The starting design is a 73-residue minibinder with two helices, set against a glutaredoxin domain-containing protein from an Actinomycetes bacterium. Structures and binding effects here are computed rather than measured, so they may be mistaken.

Target sequence: MNNNYYIDSIILENCPYSIKAENLLKKHNIPINIITVDHDNKHKYKTSQINSFPQLYLKNKLKKDSLLLGGYDDLNYVFTKFKNKQITNKNITQFMNKYKWAKKPTLRLIQLINNNIYE

Starting binder: SLSLQEQLNQTSFMLLIYQDDLEENQAQEAAEEQGKAPPKMSKAASKALAAMLKRKIARNQRRQRALKRRIAQ

This is the structural model for those sequences.
């Protein structure tokens, strides 16, 4: 069920924040897909929602939808808030209000960064 | 191995997940009854899912209380 989630990571070659994001995800053994973009092709990954690198998405292998997480600073903030921390409804609600994310993707992201801890 | 506090944290988070899943199932059923959404599963399957989620919630609420008592000792 929850092992179908991963971080889809569109990174720019030789970009310090792209390197930081990749290293953070790998350090914690987070399921990741990496698309490395060179400078000649970076325009192909520009969207109305994000035009910088890295571009980090929460995706599910079985679903079409995805959640744009943002860049390195956003990823690092999620880890700081929820990796190996006590998780409460209050903390989740405060985080969702900041990022305007729906509850279910937020819960799945928290599970993912904590290595899919289940019953 | 997990400490008692780690077990409590996991149990508490699992409760949040199961409660959210039950709310989603109930909202989907209501939307289907109102004609606002197409069916995602049979009515029997949806009722079985709700019953299973309610059982998991109840079991984990009992475990949560027990873990809180053990930690307080």
């Amino acid at each position: 069920m929850n092992n179908n989630y991963y971080i889809d990571s569109i990174i720019l070659e030789n970009c310090p924040y792209s390197i930081k994001a990749e290293n953070l995800l790998k350090k914690h053994n987070i399921p990741i897909n990496i698309i490395t973009v060179d400078h000649d092709n970076k325009h192909k990954y520009k969207t109305s929602q994000i035009n910088s690198f890295p571009q980090l998405y929460l995706k599910n292998k079985l679903k079409k939808d995805s959640l744009l997480l943002g860049g390195y600073d956003d990823l690092n903030y999620v880890f700081t808030k929820f990796k190996n921390k006590q998780i409460t409804n209050k903390n989740i609600t405060q985080f969702m209000n900041k990022y305007k994310w729906a509850k279910k993707p937020t819960l799945r992201l928290i599970q993912l960064i904590n290595n899919n801890i289940y019953e | 191995s997990l400490s008692l506090q780690e077990q409590l944290n996991q149990t508490s988070f699992m409760l949040l997940i199961y409660q959210d899943d039950l709310e989603e199932n109930q909202a989907q059923e209501a939307a289907e009854e109102q004609g606002k959404a197409p069916p995602k599963m049979s009515k029997a399957a949806s009722k079985a899912l709700a019953a299973m989620l309610k059982r998991k919630i109840a079991r984990n609420q009992r475990r949560q209380r027990a873990l809180k008592r053990r930690i307080a000792q």

The first helix does most of the work. Its Phe13 rests against target Ile87, Leu107, Ile110 and Gln111, while its Asp20, Asp21 and Glu24 form salt bridges with target Lys104. The second helix reaches target Glu119 through Lys56 and Asn60. Each step mutates the binder and is compared with the parent, the best design so far.

L16A is predicted to weaken binding. Binder Leu16 lies against target Thr88 and Asn89, and with alanine there the complex has no reliable placement. In this setting the longer side chain may help seat the helix.

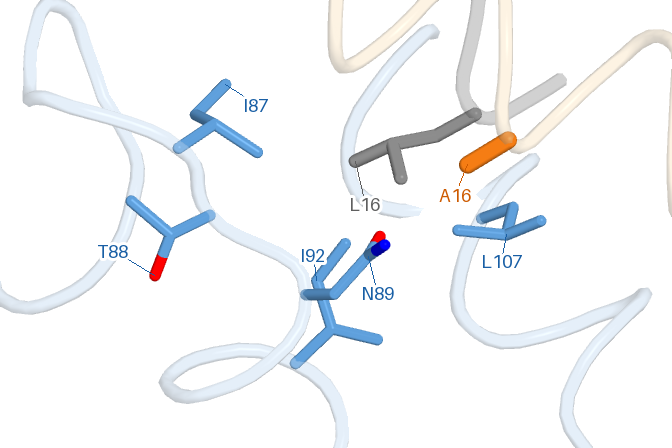
L16A near target Thr88, Asn89 and Leu107, with the old side chain gray, the new one orange and target residues blue. Only one of the repeated predictions is pictured each time, with dashes for its possible hydrogen bonds; a bond that most other predictions lack is treated as absent in the text.

My guess from the model is that D20P weakens binding. Asp20 touches target Lys103 and Leu107 and pairs with Lys104. Proline removes the charge and a backbone hydrogen-bond donor, which may disturb the helix, and the binder's position becomes uncertain.

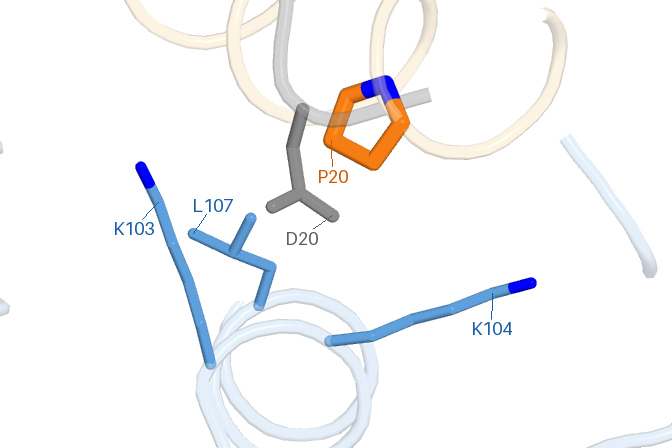
D20P near target Lys103, Lys104 and Leu107.

For Q10H/S12V/I17Y/R70Q, the predicted binding outlook is positive, and this design becomes the parent. Ile17 only grazed the target, whereas Tyr17 lies along target Lys104 and Leu107 and hydrogen-bonds to Arg108. Val12 adds a nonpolar contact with target Ile87, position 10 shifts from target Ile117 to Tyr118, and position 70 stays clear. Although binder Asp21 loses its bridge to Arg108, the set gains overall, with no single mutation able to claim the credit.

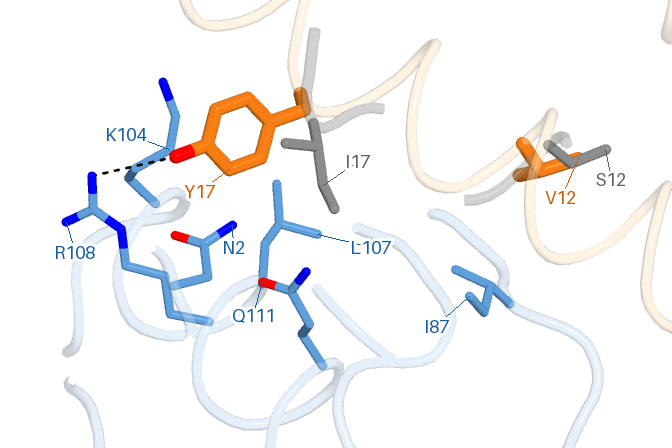
I17Y and S12V near target Ile87, Lys104, Leu107 and Arg108.

N9H/F13Y/L16E/D20S is predicted to weaken binding sharply, leaving no dependable arrangement. The set puts a charge beside target Leu107, adds a hydroxyl to the ring by Ile87, and removes an acid paired with Lys104. Any of these could hurt, as could replacing the lightly engaged Asn9.

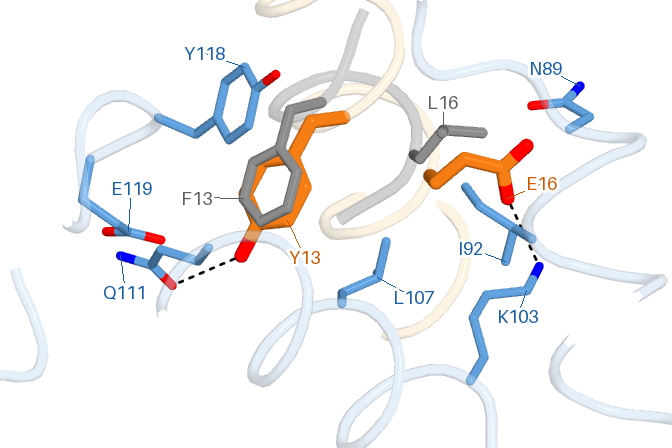
F13Y and L16E near target Asn89, Leu107, Gln111 and Tyr118.

I expect from the model that L16K greatly weakens binding. In this parent Leu16 contacts target Leu107, and with lysine the binder cannot be placed with confidence. A long, charged side chain probably suits this nonpolar neighbor poorly, especially with target Lys103 nearby.

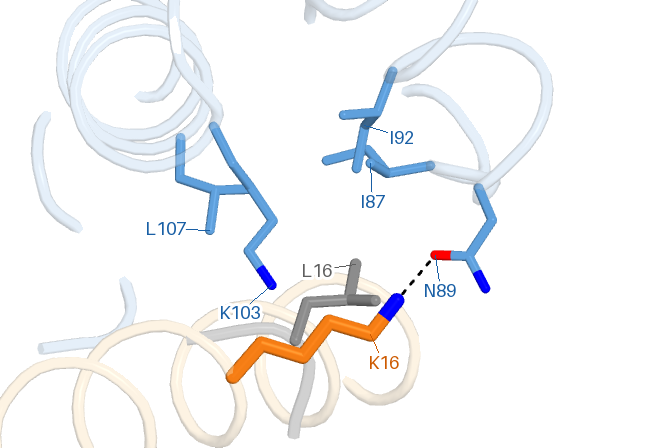
L16K near target Ile87, Lys103 and Leu107.

The computed outlook for L16A, now made in the newer parent, is strongly positive, and it is carried forward. Ala16 keeps the Leu107 contact. Farther along the helix, binder Gln5 meets target Gln86, Glu6 meets Tyr118, and Asn9 hydrogen-bonds to the Lys85 backbone. A smaller side chain may let the helix settle differently. Since the same mutation was unfavorable in the starting design, its value evidently depends on the surrounding sequence.

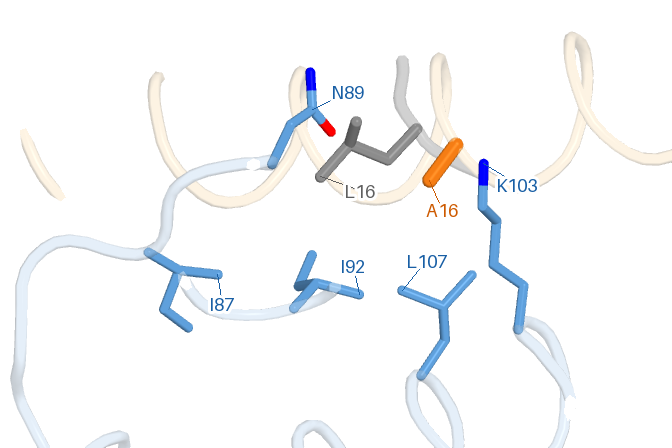
L16A near target Ile87, Asn89 and Leu107.

K68E is predicted to weaken binding substantially. Neither lysine nor glutamate at this second-helix position has a lasting target contact, yet binder Gln5 loses target Gln86, Glu6 loses Tyr118, and Asn9 loses its hydrogen bond to Tyr118. Local contacts do not explain this distant effect.

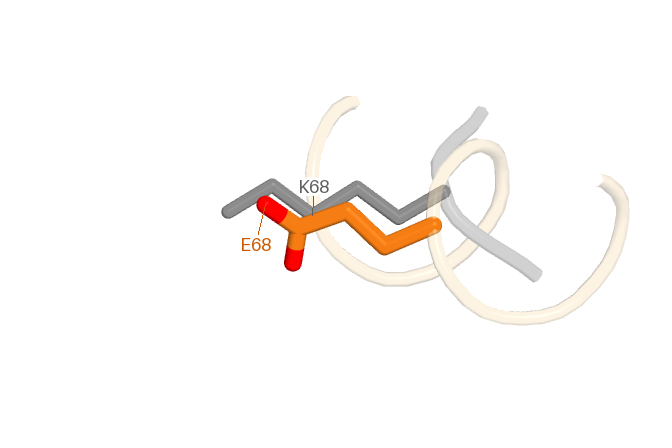
K68E, with no target residue close enough to draw.

My reading of the prediction is that N9Q weakens binding. Asn9 hydrogen-bonds to target Tyr118 and to the backbones of Lys85 and Ile87. Gln9 still touches Ile87 and Tyr118, but of those bonds it keeps only the one to Ile87. The extra methylene probably carries the amide past its best position.

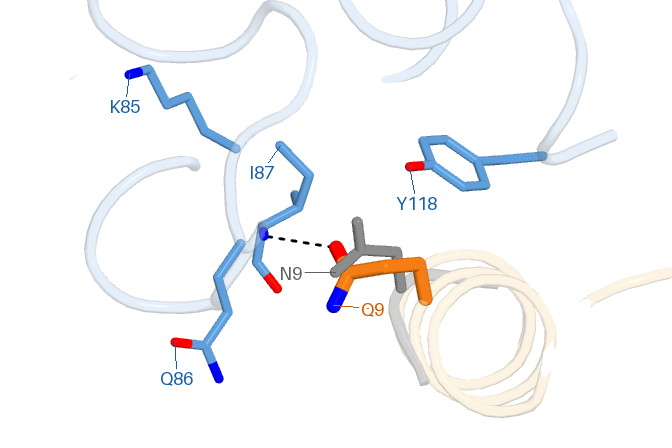
N9Q near target Lys85, Ile87 and Tyr118.

For Q5Y/Y17F/D21I/E24A, the modelled outlook is strongly negative, with no trustworthy placement. Phe17 lacks the hydroxyl of a tyrosine that hydrogen-bonded to target Arg108 and Gln111, and Ile21 and Ala24 cannot form salt bridges with Lys104. These polar losses are a plausible cause, though the bulkier residue by target Gln86 may contribute.

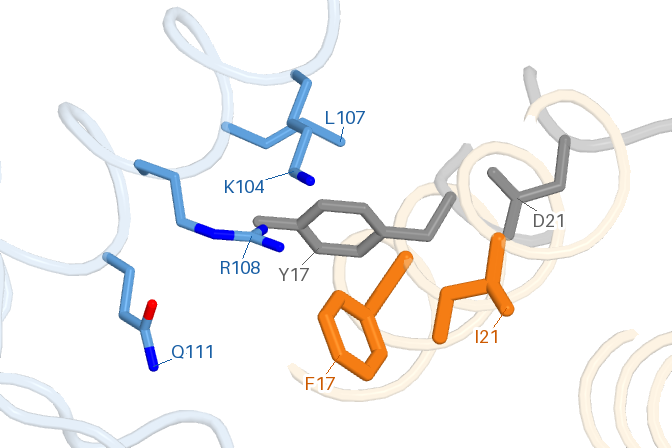
Y17F and D21I near target Lys104, Arg108 and Gln111.

H10Q/F13I/A16L/Y17I is predicted to weaken binding markedly. Ile17 still touches target Leu107 and Arg108 but loses tyrosine's hydrogen bonds. Gln10 gives up target Tyr118 and the Glu119 backbone, Ile13 loses Ile110 and Tyr118, and Leu16 adds a contact with Asn89. Binder Glu6 and Asn9 also let go of Tyr118. The blame cannot be divided from this step alone.

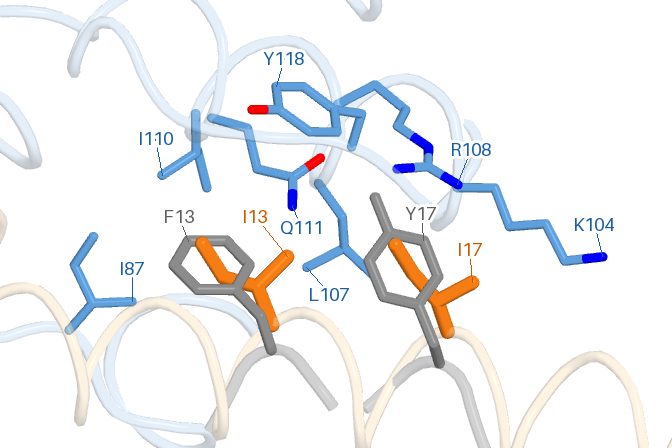
F13I and Y17I near target Leu107, Arg108, Ile110 and Tyr118.

Going by the model, my guess is that A16Q greatly weakens binding. Alanine's methyl group sits against target Leu107, while glutamine leaves the complex without a clear arrangement. As with lysine, a long side chain with a polar tip seems ill-suited here.

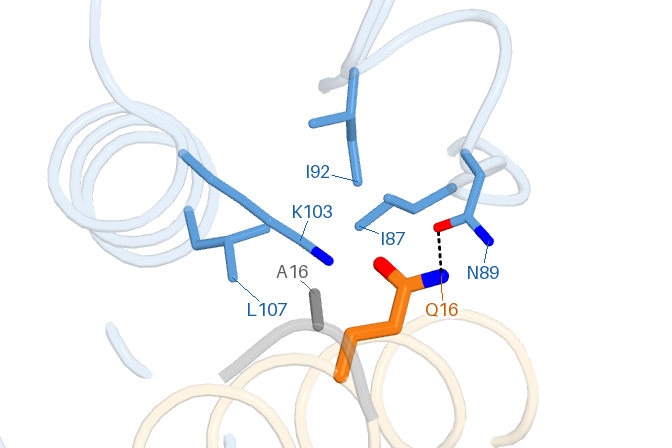
A16Q near target Ile87, Asn89 and Leu107.

The predicted outlook for L2V/E6D/N9S/V12T is strongly negative, and the binder's position is again unresolved. Shorter side chains at 6 and 9 may fail to reach target Tyr118 and the loop around Lys85. Threonine also brings a hydroxyl toward Ile87, while the replaced Leu2 only brushed Ile117. The individual effects remain unknown.

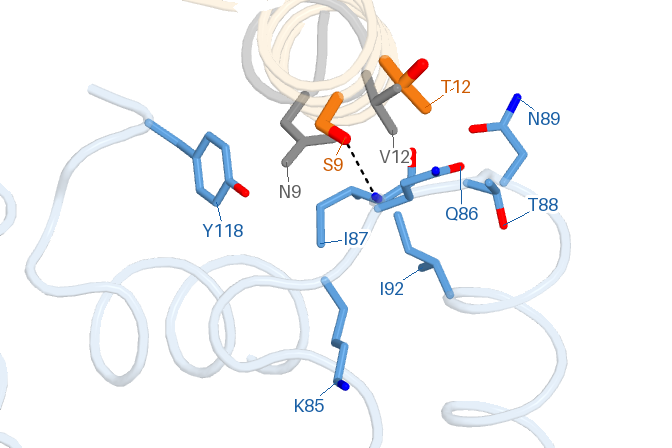
N9S and V12T near target Lys85, Ile87, Thr88 and Tyr118.

D20E is predicted to leave binding about the same, so the parent stays. Glu20 still lies against target Lys103 and Lys104 but loses the salt bridge to Lys104. That bridge may be dispensable while binder Asp21 and Glu24 pair with the same lysine.

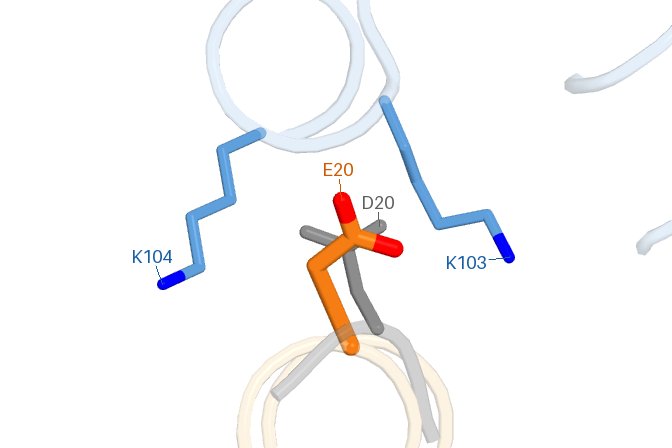
D20E near target Lys103 and Lys104.

I take the model to say that F13I strengthens binding, and it enters the parent. Phe13 touched target Ile87, Leu107, Ile110, Gln111 and Tyr118, whereas Ile13 keeps only Ile110 and Gln111. In exchange, binder Leu2 meets target Ile117 and Tyr17 gains a hydrogen bond to the Arg108 backbone. The smaller nonpolar side chain may let its neighbors fit better. Notice that this mutation was also part of an earlier losing set.

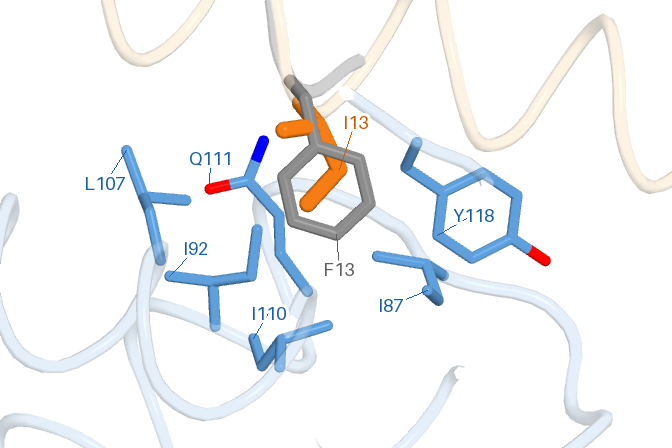
F13I near target Ile87, Leu107, Ile110 and Gln111.

For Q5R/E6Q/H10Q/V12T, the computed outlook is roughly neutral, and the parent is retained. Arg5 loses target Gln86, Gln6 loses Ile117, and Thr12 loses Ile87, which binder Ile13 picks up. Gln6 and Gln10 both still touch target Tyr118, and Gln10 preserves the hydrogen bond to the Glu119 backbone. Keeping these may be enough.

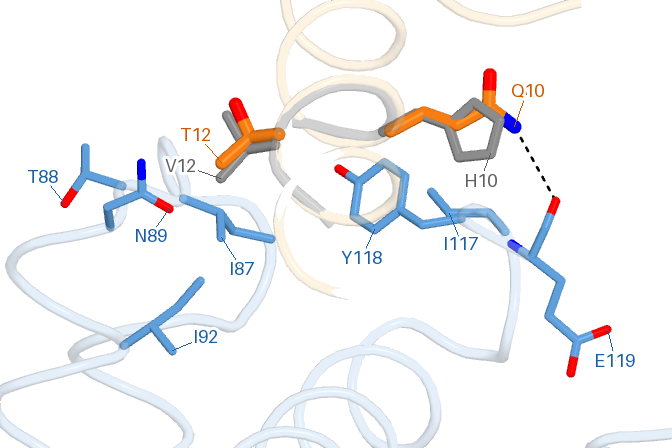
V12T and H10Q near target Ile87, Thr88, Tyr118 and Glu119.

Q5N/E6Q/H10P/V12I is predicted to weaken binding severely. Pro10 touches target Tyr118 but loses the Glu119 backbone bond, Asn5 and Gln6 only skim Gln86 and Tyr118 respectively, and Ile12 keeps Ile87 and Thr88. Proline within the helix is my main suspect, though it is not tested alone.

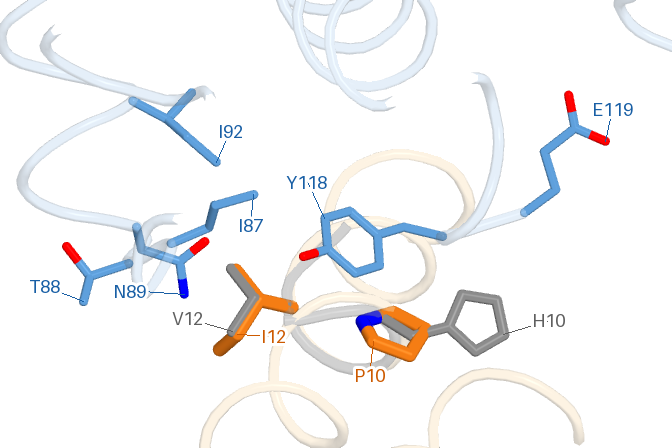
V12I and H10P near target Ile87, Thr88, Tyr118 and Glu119.

My expectation from the model is that Y17I greatly weakens binding. Ile17 remains against target Lys104, Leu107 and Arg108, but the hydrogen bonds to Arg108 and Gln111 vanish, and binder Glu6 loses target Ile117 and Tyr118. This lone mutation suggests that nonpolar contact cannot replace tyrosine's reach and hydrogen bonding.

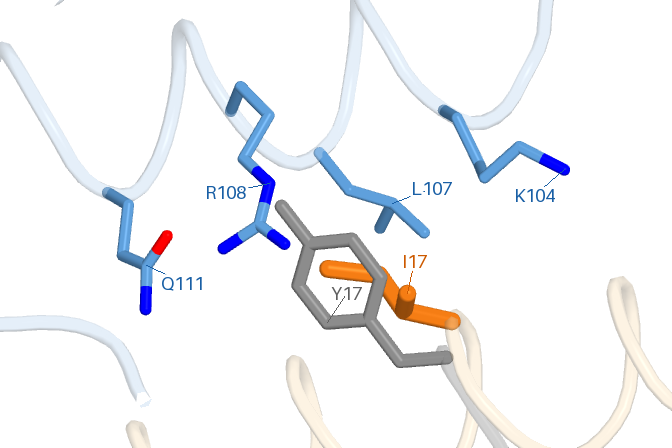
Y17I near target Lys104, Leu107, Arg108 and Gln111.

The best design carries Q10H/S12V/F13I/L16A/I17Y/R70Q. It is predicted to bind far better than the start, with a confidently modelled interface along its first helix.

Final binder: SLSLQEQLNHTVIMLAYYQDDLEENQAQEAAEEQGKAPPKMSKAASKALAAMLKRKIARNQRRQRALKRQIAQ

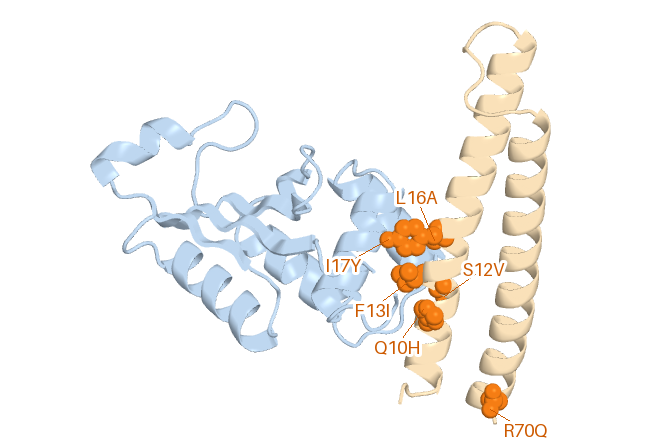
The final complex, with the target pale blue, the binder pale orange and side chains that differ from the start as orange spheres.

For this target, the predictions favor a helix with nonpolar residues at the center of its binding face and polar anchors on either side. Binder position 17 prefers tyrosine, lying along target Lys104 and Leu107 and hydrogen-bonding to Arg108 and Gln111. Position 9 prefers asparagine, which reaches the Lys85 and Ile87 backbones and Tyr118. With those in place, modest size is favored between them: isoleucine at 13 against Ile110 and Gln111, and alanine at 16 against Leu107, although that alanine helps only in the remodelled helix.

The better-scoring designs keep acids at binder positions 20, 21 and 24 facing target Lys104, with either aspartate or glutamate acceptable at 20. Positions 5, 6, 10 and 12 tolerate some change, at least when contact with target Tyr118 and the Glu119 backbone survives. The predictions disfavor proline in the binding helix, long polar or charged side chains at 16, stripping the polar groups from 17, 21 and 24 together, and reversing the charge at 68, even though it lies away from the target.